The target was a DUF59 domain-containing protein from a Candidatus Bathyarchaeota archaeon.

Target sequence: MFLQTRWFEAYRQEYMRPEKNMRGGEESMSMEYDVLSKAREAASGVVDPEIGLTLGELNLIKDVRREDDSIVVEFIATTPFCPLGEVLALMVRDAVKEAVKGEKVLVYIRKHLNEEGINERVNRDQ

Starting nanobody, numbered sequentially along the chain: QVQLVESGGGLVQAEGSLRLSCLVSGDISRALLLGWYRQAPGKQREFVARIIPYDTITYADSVRGRFTISKDNSKKTLYLQMGSLQPEDTAVYYCRLISSRDYWGQGTQVTVSS

Predicted complex (target, then binder):
Amino acid sequence: MFLQTRWFEAYRQEYMRPEKNMRGGEESMSMEYDVLSKAREAASGVVDPEIGLTLGELNLIKDVRREDDSIVVEFIATTPFCPLGEVLALMVRDAVKEAVKGEKVLVYIRKHLNEEGINERVNRDQ
Amino acid sequence: QVQLVESGGGLVQAEGSLRLSCLVSGDISRALLLGWYRQAPGKQREFVARIIPYDTITYADSVRGRFTISKDNSKKTLYLQMGSLQPEDTAVYYCRLISSRDYWGQGTQVTVSS
Repeated sequence: MFLQTRWFEAYRQEYMRPEKNMRGGEESMSMEYDVLSKAREAASGVVDPEIGLTLGELNLIKDVRREDDSIVVEFIATTPFCPLGEVLALMVRDAVKEAVKGEKVLVYIRKHLNEEGINERVNRDQ
Repeated sequence: QVQLVESGGGLVQAEGSLRLSCLVSGDISRALLLGWYRQAPGKQREFVARIIPYDTITYADSVRGRFTISKDNSKKTLYLQMGSLQPEDTAVYYCRLISSRDYWGQGTQVTVSS
């Protein structure tokens, strides 16, 4: 895990010549990192109301990334068959939308028997 | 089994108000979700308003500022106060409860005439 992150950073440094030619790109990447960091912090802070621990404490935030115009959050269900899954997905979406106001947010629960239905409803309901 | 019974629907003129009630046969104080949804003829059911933990209330954009969701745990009742009603609010309104299971009511018709 750490090696993959450091590998990516090392790859960036070797391939990129970060002189004055990278001025706009560097600031844009830094602002994007801040947005994604806020999104991850918000998603990680959601408390599972039945367990009483955050999704971050449970290590259930799978990924937070930018796809096109959207911030995408993927997390793993605490139980694969419970209707709590939809509630957790709504809590994650609401928390992330508040933290990164103005961004389009998509949330995906994984390892849930009804993940397709939940994901469709959560991302459709505006 | 938990049962949900909506009431308070009816015919109302535009700009009018209605209050919907959803009586629940079980405890609602620990519900994971209490919500209102609606379905107009020929359309997909859509979200209106919900309460989730920790009493976090969210509204669909189309009703924000006009509708108010609330609950009374002692009366085991979920409410939707609807104001400034428009013809496009015409639909069957359903209440929803998520607890150990996902429960839906039978719906109550709201018709807003111009």

Every structure here, and every gain, loss or lack of change, is a computed estimate and not a measurement.

## Candidate 1: CDR1 and CDR3

L32V + L33F + I98Y ranked far worse than the starting design. The binder's L32 had rested against target P49, L84 and V87, and its I98 against target P83 and V87, while its L33 only grazed target V87 and L90. Shortening one side chain and adding aromatic rings at the others may have spoiled the fit to this nonpolar patch. No reliable bound structure emerged to confirm that.

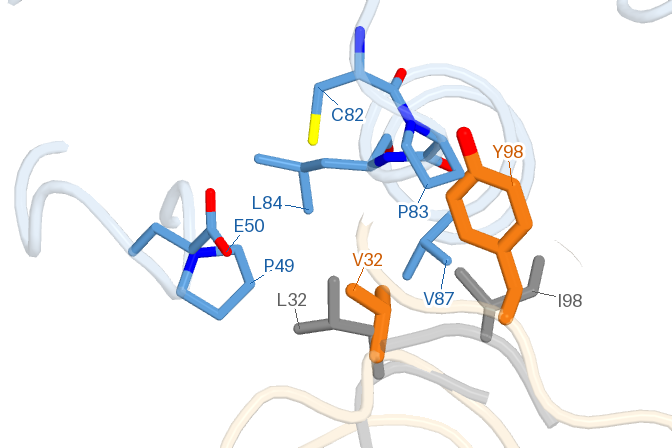
L32V and I98Y laid onto the earlier pose near target P49, P83, L84 and V87, with old side chains gray, new ones orange and target residues blue. These views use one predicted model apiece and draw its polar contacts as dashes; the text goes by what most predictions agree on, which may be fewer bonds.

## Candidate 2: all three CDRs

The calculation strongly disfavored L32D + P53Q + S100T, and the complex could not be placed with confidence. Aspartate brought a charge to where the binder's L32 had met nonpolar side chains, and burying an unpaired charge is generally costly. Glutamine put a polar amide where the binder's P53 had lain against target P49 and M91. Either seems a likelier cause than the change at binder S100, which only brushed target P83.

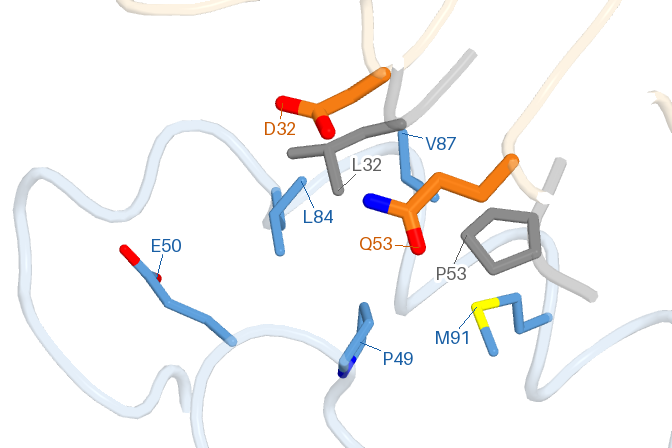
L32D and P53Q near target P49, L84, V87 and M91.

## Candidate 3: positions 52 and 98

I52P + I98S was much less likely to bind, by the model. The binder's I52 had covered V87, L90 and M91 on a target helix, and its I98 had covered target P83 and V87. Proline has less reach and constrains the backbone, while serine is small and polar. Both probably gave up hydrophobic contact, although the new arrangement was too uncertain to inspect.

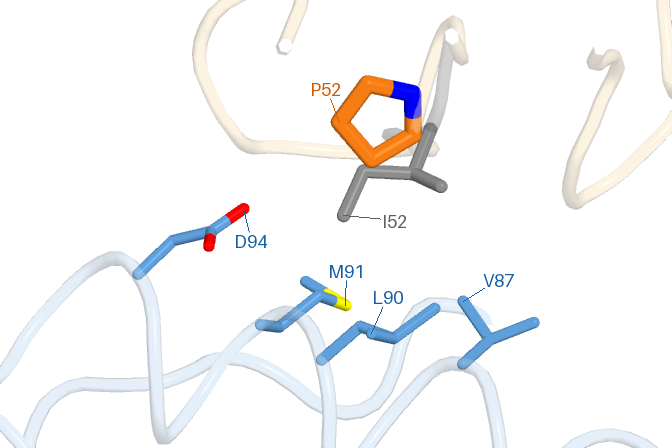
I52P laid onto the earlier pose beside target V87, L90, M91 and D94.

## Candidate 4: positions 53 and 96

P53W + R96K was expected to hurt badly, and it yielded no dependable complex. Tryptophan may have been too bulky for the site that the binder's P53 occupied against target P49 and M91. The binder's R96 had formed a salt bridge with target E86. Lysine kept the positive charge but lacked arginine's broad guanidinium group, so it might not have reproduced that pairing.

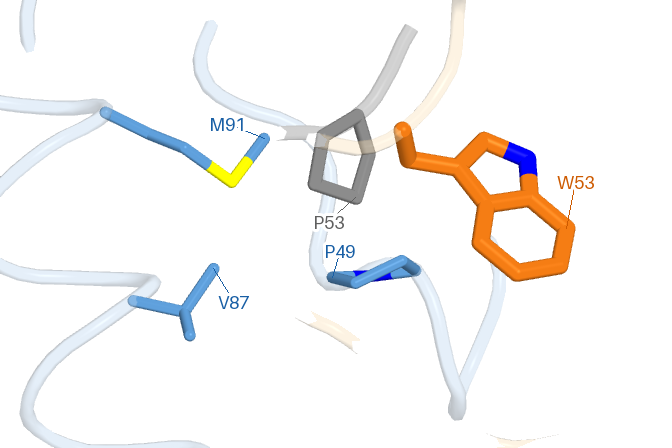
P53W laid onto the earlier pose among target P49, V87 and M91.

## Candidate 5: CDR1 and CDR2

With L33V + P53N + Y54W, the design ranked far below the current lead, still the starting nanobody. Its binding geometry remained unresolved. Asparagine replaced the binder's rigid, nonpolar P53, and tryptophan enlarged the neighboring Y54, which had leaned on target V47. Together they may have distorted CDR2, though the shortening of binder L33 could also have contributed.

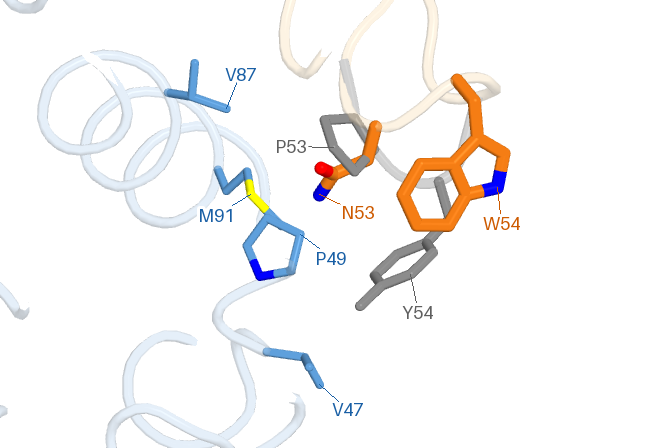
P53N and Y54W laid onto the earlier pose near target V47, P49 and M91.

## Candidate 6: CDR2 and CDR3

Y54F + I98A + S100G ranked worse. The binder's F54 kept the contact with target V47 and added target M91, but its A98 reached only target P83, losing V87. Its G100 skimmed target C82 and P83.

Elsewhere, the binder's L33 and P53 settled onto target V87 as its L32 let go. Binder I52 lost target L90, and binder D102 moved away from the like-charged target E86. The lost hydrophobic contacts may have outweighed the gains.

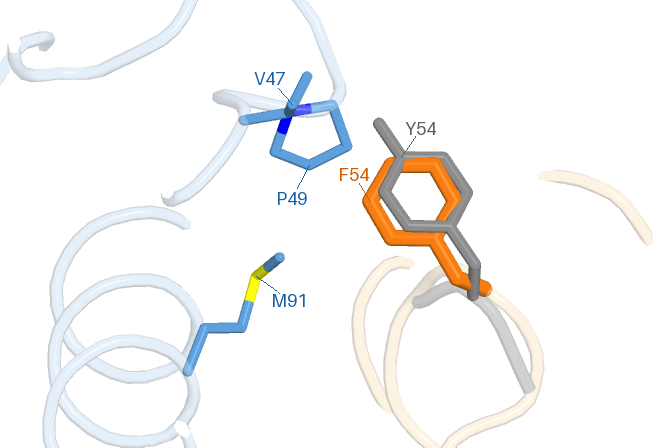
Y54F beside target V47, P49 and M91.

## Candidate 7: positions 96 and 98

The calculation heavily disfavored R96K + I98V and found no convincing way to seat the binder. Both replacements were chemically conservative, yet both shortened CDR3 side chains that reached the same target helix, R96 to target E86 and I98 to target P83 and V87. Keeping charge and hydrophobicity was evidently not enough, which suggests that exact reach and shape mattered here.

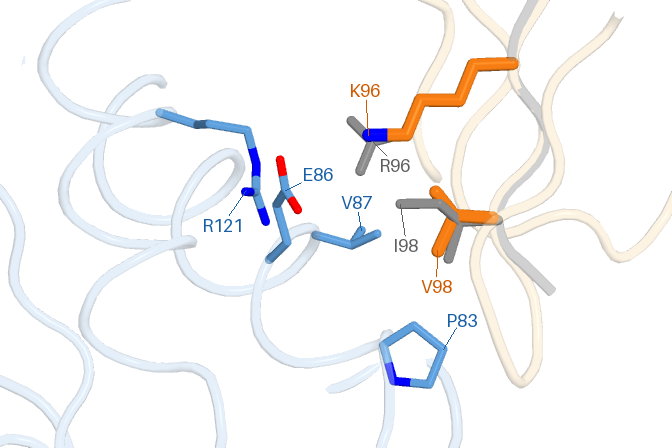
R96K and I98V laid onto the earlier pose near target P83, E86, V87 and R121.

## Candidate 8: positions 58, 99 and 101

T58S + S99D + R101S ranked better and became the current lead. The binder's T58 had hydrogen-bonded to target D94, whereas S58 made only a faint contact. Binder positions 99 and 101 just grazed target P83, both before and after.

These contacts did not explain the gain. The replacements made CDR3 more negative and spared the main hydrophobic side chains, but none was tested alone. All three were carried forward.

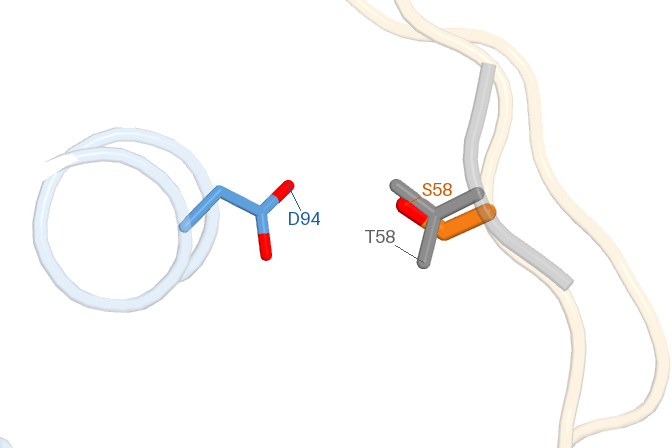
T58S next to target D94.

## Candidate 9: positions 53, 99 and 102

P53W + D99I + D102M was far less likely to bind than the new lead, by the model, and had no trustworthy bound structure. Removing the binder's D102 might have relieved repulsion from target E86, but any such benefit was hidden. Tryptophan may again have crowded target P49 and M91. CDR3 also exchanged acidic residues for greasy ones, including at position 99, which had hardly met the target.

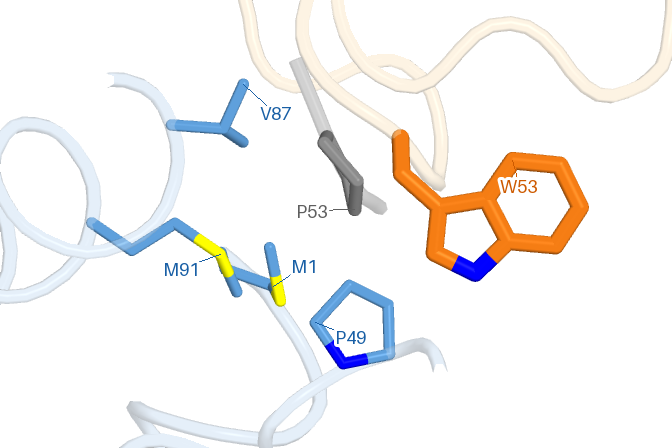
P53W laid onto the earlier pose near target M1, P49, V87 and M91.

## Candidate 10: positions 56, 98 and 99

T56F + I98V + D99T was expected to hurt substantially. Where the binder's I98 had sat firmly on target P83 and V87, valine, one carbon smaller, scarcely reached them. The binder's F56 found no lasting partner, and its T99 brushed target P83 just as D99 had. Weaker packing at position 98 was the clearest change and a plausible cause, consistent with candidate 7.

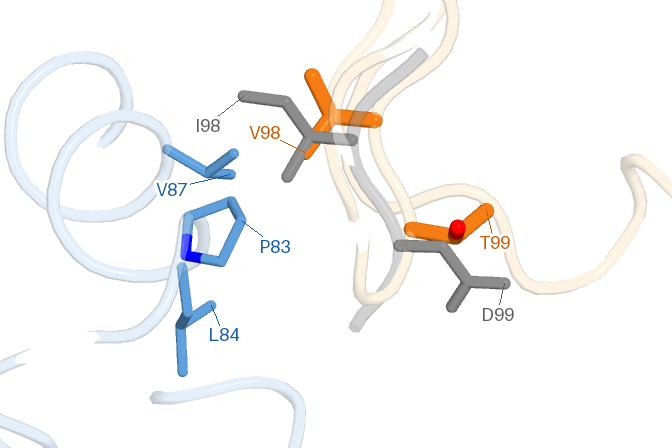
I98V and D99T near target P83, L84 and V87.

## Candidate 11: positions 53 and 59

P53A + Y59F ranked far worse, with no credible placement on the target. The binder's Y59 had only a glancing contact with target Q126, and phenylalanine removed just its hydroxyl. Alanine at binder position 53 offered less surface to target P49 and M91 and freed the backbone. Since a small residue had now fared as poorly as bulky or polar ones, proline's ring itself may have mattered.

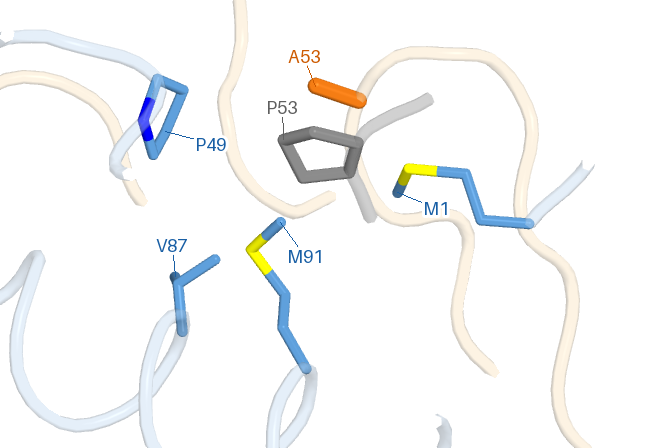
P53A laid onto the earlier pose near target P49, V87 and M91.

## Candidate 12: positions 53 and 54

P53V + Y54R was strongly disfavored by the calculation. The binder's V53 preserved the contacts with target P49 and M91. Its Y54 had lightly touched target V47, P49 and M91 in the current lead, and the charged R54 retained only a slight contact with V47.

The unchanged binder I52, however, lost its hold on target V87 and L90. A replacement can keep its own contacts while a neighbor loses out, here perhaps through a shift of the loop.

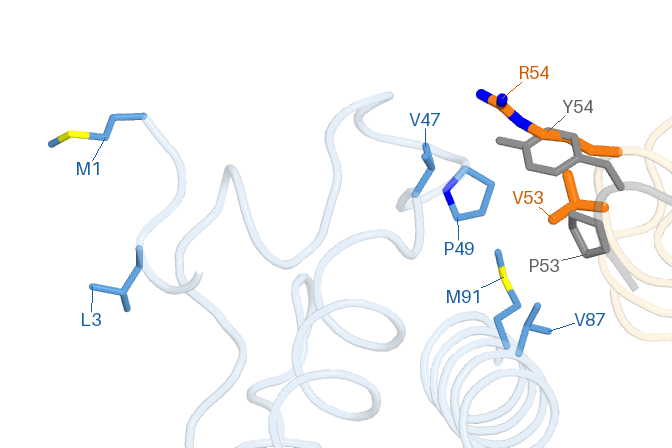
P53V and Y54R near target V47, P49, V87 and M91.

## Candidate 13: positions 50 and 53

By the model, R50N + P53M was much less likely to bind, and its position on the target was uncertain. The binder's R50 had lain along target L90 and formed a salt bridge with target D94, despite the nearby positive charge of target R93. Short, neutral asparagine was unlikely to fill either role. Methionine kept binder position 53 nonpolar but lacked proline's rigidity.

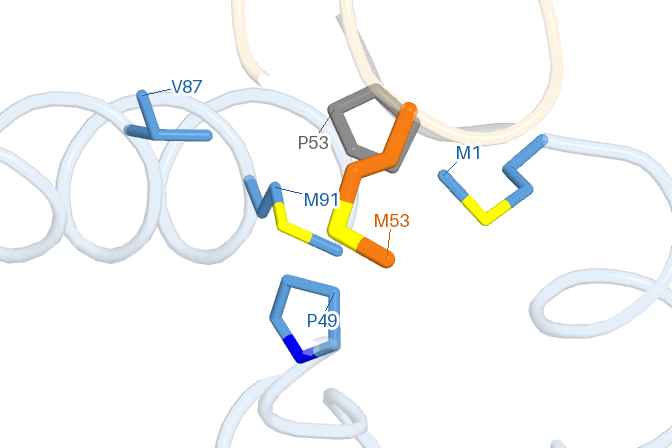
P53M laid onto the earlier pose near target P49, V87 and M91.

## Candidate 14: positions 33 and 96

L33G + R96N ranked far behind the current lead, in which the binder's L33 pressed against target V87. Glycine removed that side chain entirely. Asparagine removed the charge with which the binder's R96 paired with target E86, though also its repulsion from target R121. Without a reliable structure, it could only be inferred that these losses outweighed the relief.

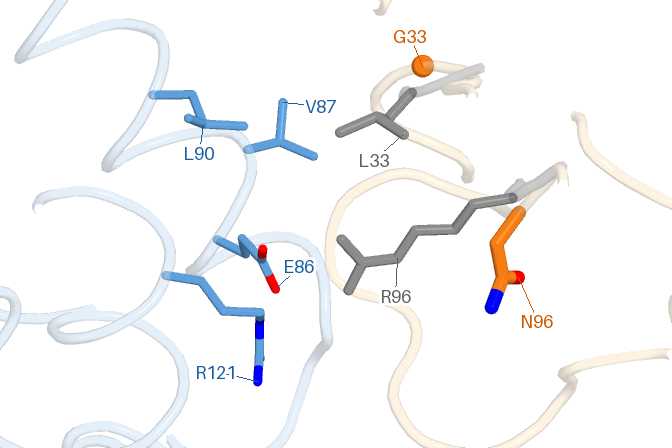
L33G and R96N laid onto the earlier pose near target E86, V87, L90 and R121.

## Candidate 15: positions 96 and 102

R96Y + D102E was expected to hurt greatly and gave no well-defined complex. Tyrosine could not form the salt bridge to target E86. Glutamate kept a negative charge at binder position 102, already close to that same target residue, on a longer side chain. The pair may therefore have removed an attraction while leaving a repulsion.

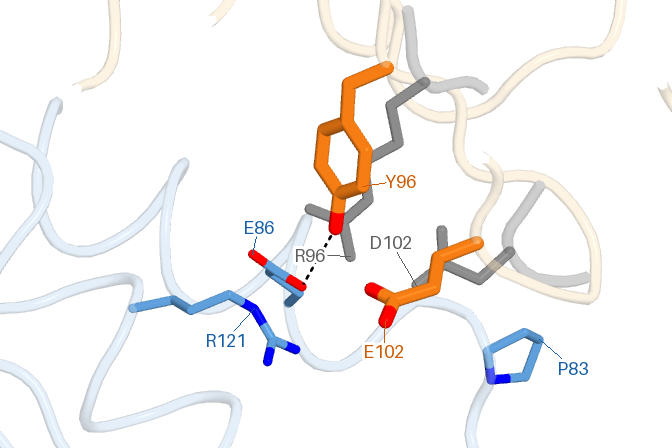
R96Y and D102E near target P83, E86 and R121.

## Candidate 16: positions 52 and 55

The calculation favored I52L + D55G, which became the current lead. The binder's L52 kept target L90 and M91 but gave up target V87, and its neighbor Y54 gained firm contact with target M91. Binder position 55 had no persistent partner as either aspartate or glycine.

Leucine branches farther from the backbone than isoleucine, and glycine permits tight turns, so either could have helped CDR2 settle around target M91. Both replacements were kept.

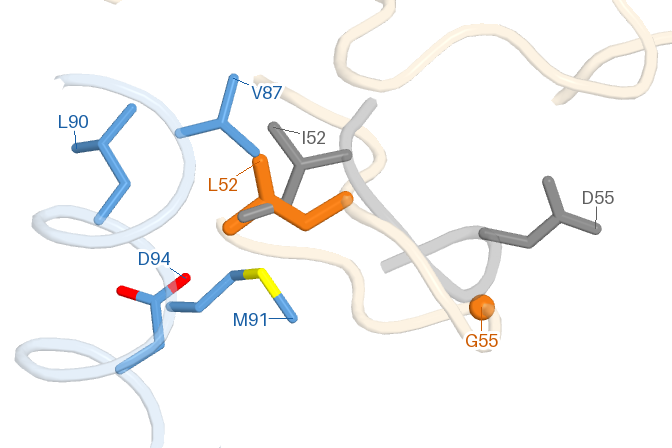
I52L and D55G near target V87, L90, M91 and D94.

## Candidate 17: positions 54, 56 and 101

Y54N + T56I + S101R ranked worse than the current lead. The binder's Y54 had rested on target V47 and M91, whereas the smaller, polar N54 made no lasting contact. Binder positions 56 and 101 still only grazed target D94 and P83, respectively. Losing the aromatic ring was the most visible explanation, although restoring arginine at 101 also reversed part of candidate 8.

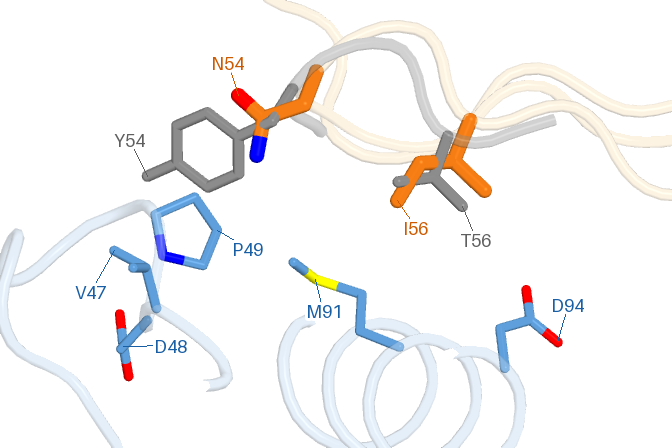
Y54N and T56I near target V47, P49, M91 and D94.

## The resulting design

Candidate 16 was the best overall. It carried I52L + D55G + T58S + S99D + R101S and ranked far better than the start, with a moderately confident predicted interface.

Final sequence: QVQLVESGGGLVQAEGSLRLSCLVSGDISRALLLGWYRQAPGKQREFVARILPYGTISYADSVRGRFTISKDNSKKTLYLQMGSLQPEDTAVYYCRLIDSSDYWGQGTQVTVSS

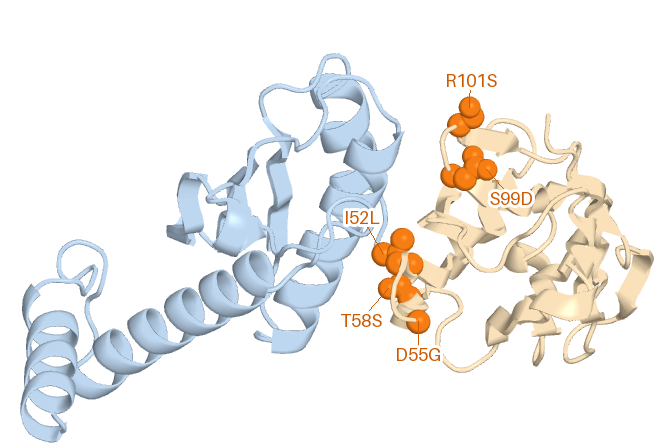
The final complex, with the target pale blue, the binder pale orange and the side chains that differ from the start as orange spheres.

The predictions favored close nonpolar coverage of target V47, P49, P83, L84, V87, L90 and M91. On the binder, this meant leucine at 32 and 52, proline at 53, an aromatic ring at 54 and isoleucine at 98.

Around that patch, they favored keeping the binder's R96 paired with target E86 and its R50 along target L90, although R50's salt bridge to target D94 was absent from the final model. There, the small hydroxyl side chain of binder S58 hydrogen-bonded to target D94. In the binder's framework, F47 lay against target D125 and R45 made a backbone hydrogen bond to target R124.

The calculation disfavored every candidate that replaced binder L32, L33, R50, P53, Y54, R96 or I98, even conservatively, though these replacements always came with others. On that evidence, the predictions argued against adding charge, polarity or bulk to the nonpolar patch, shortening the side chains that covered it, or giving up the arginine facing target E86. The favored candidates mostly changed lightly engaged binder positions such as 55, 99 and 101, and kept a full-sized hydrophobic side chain at 52.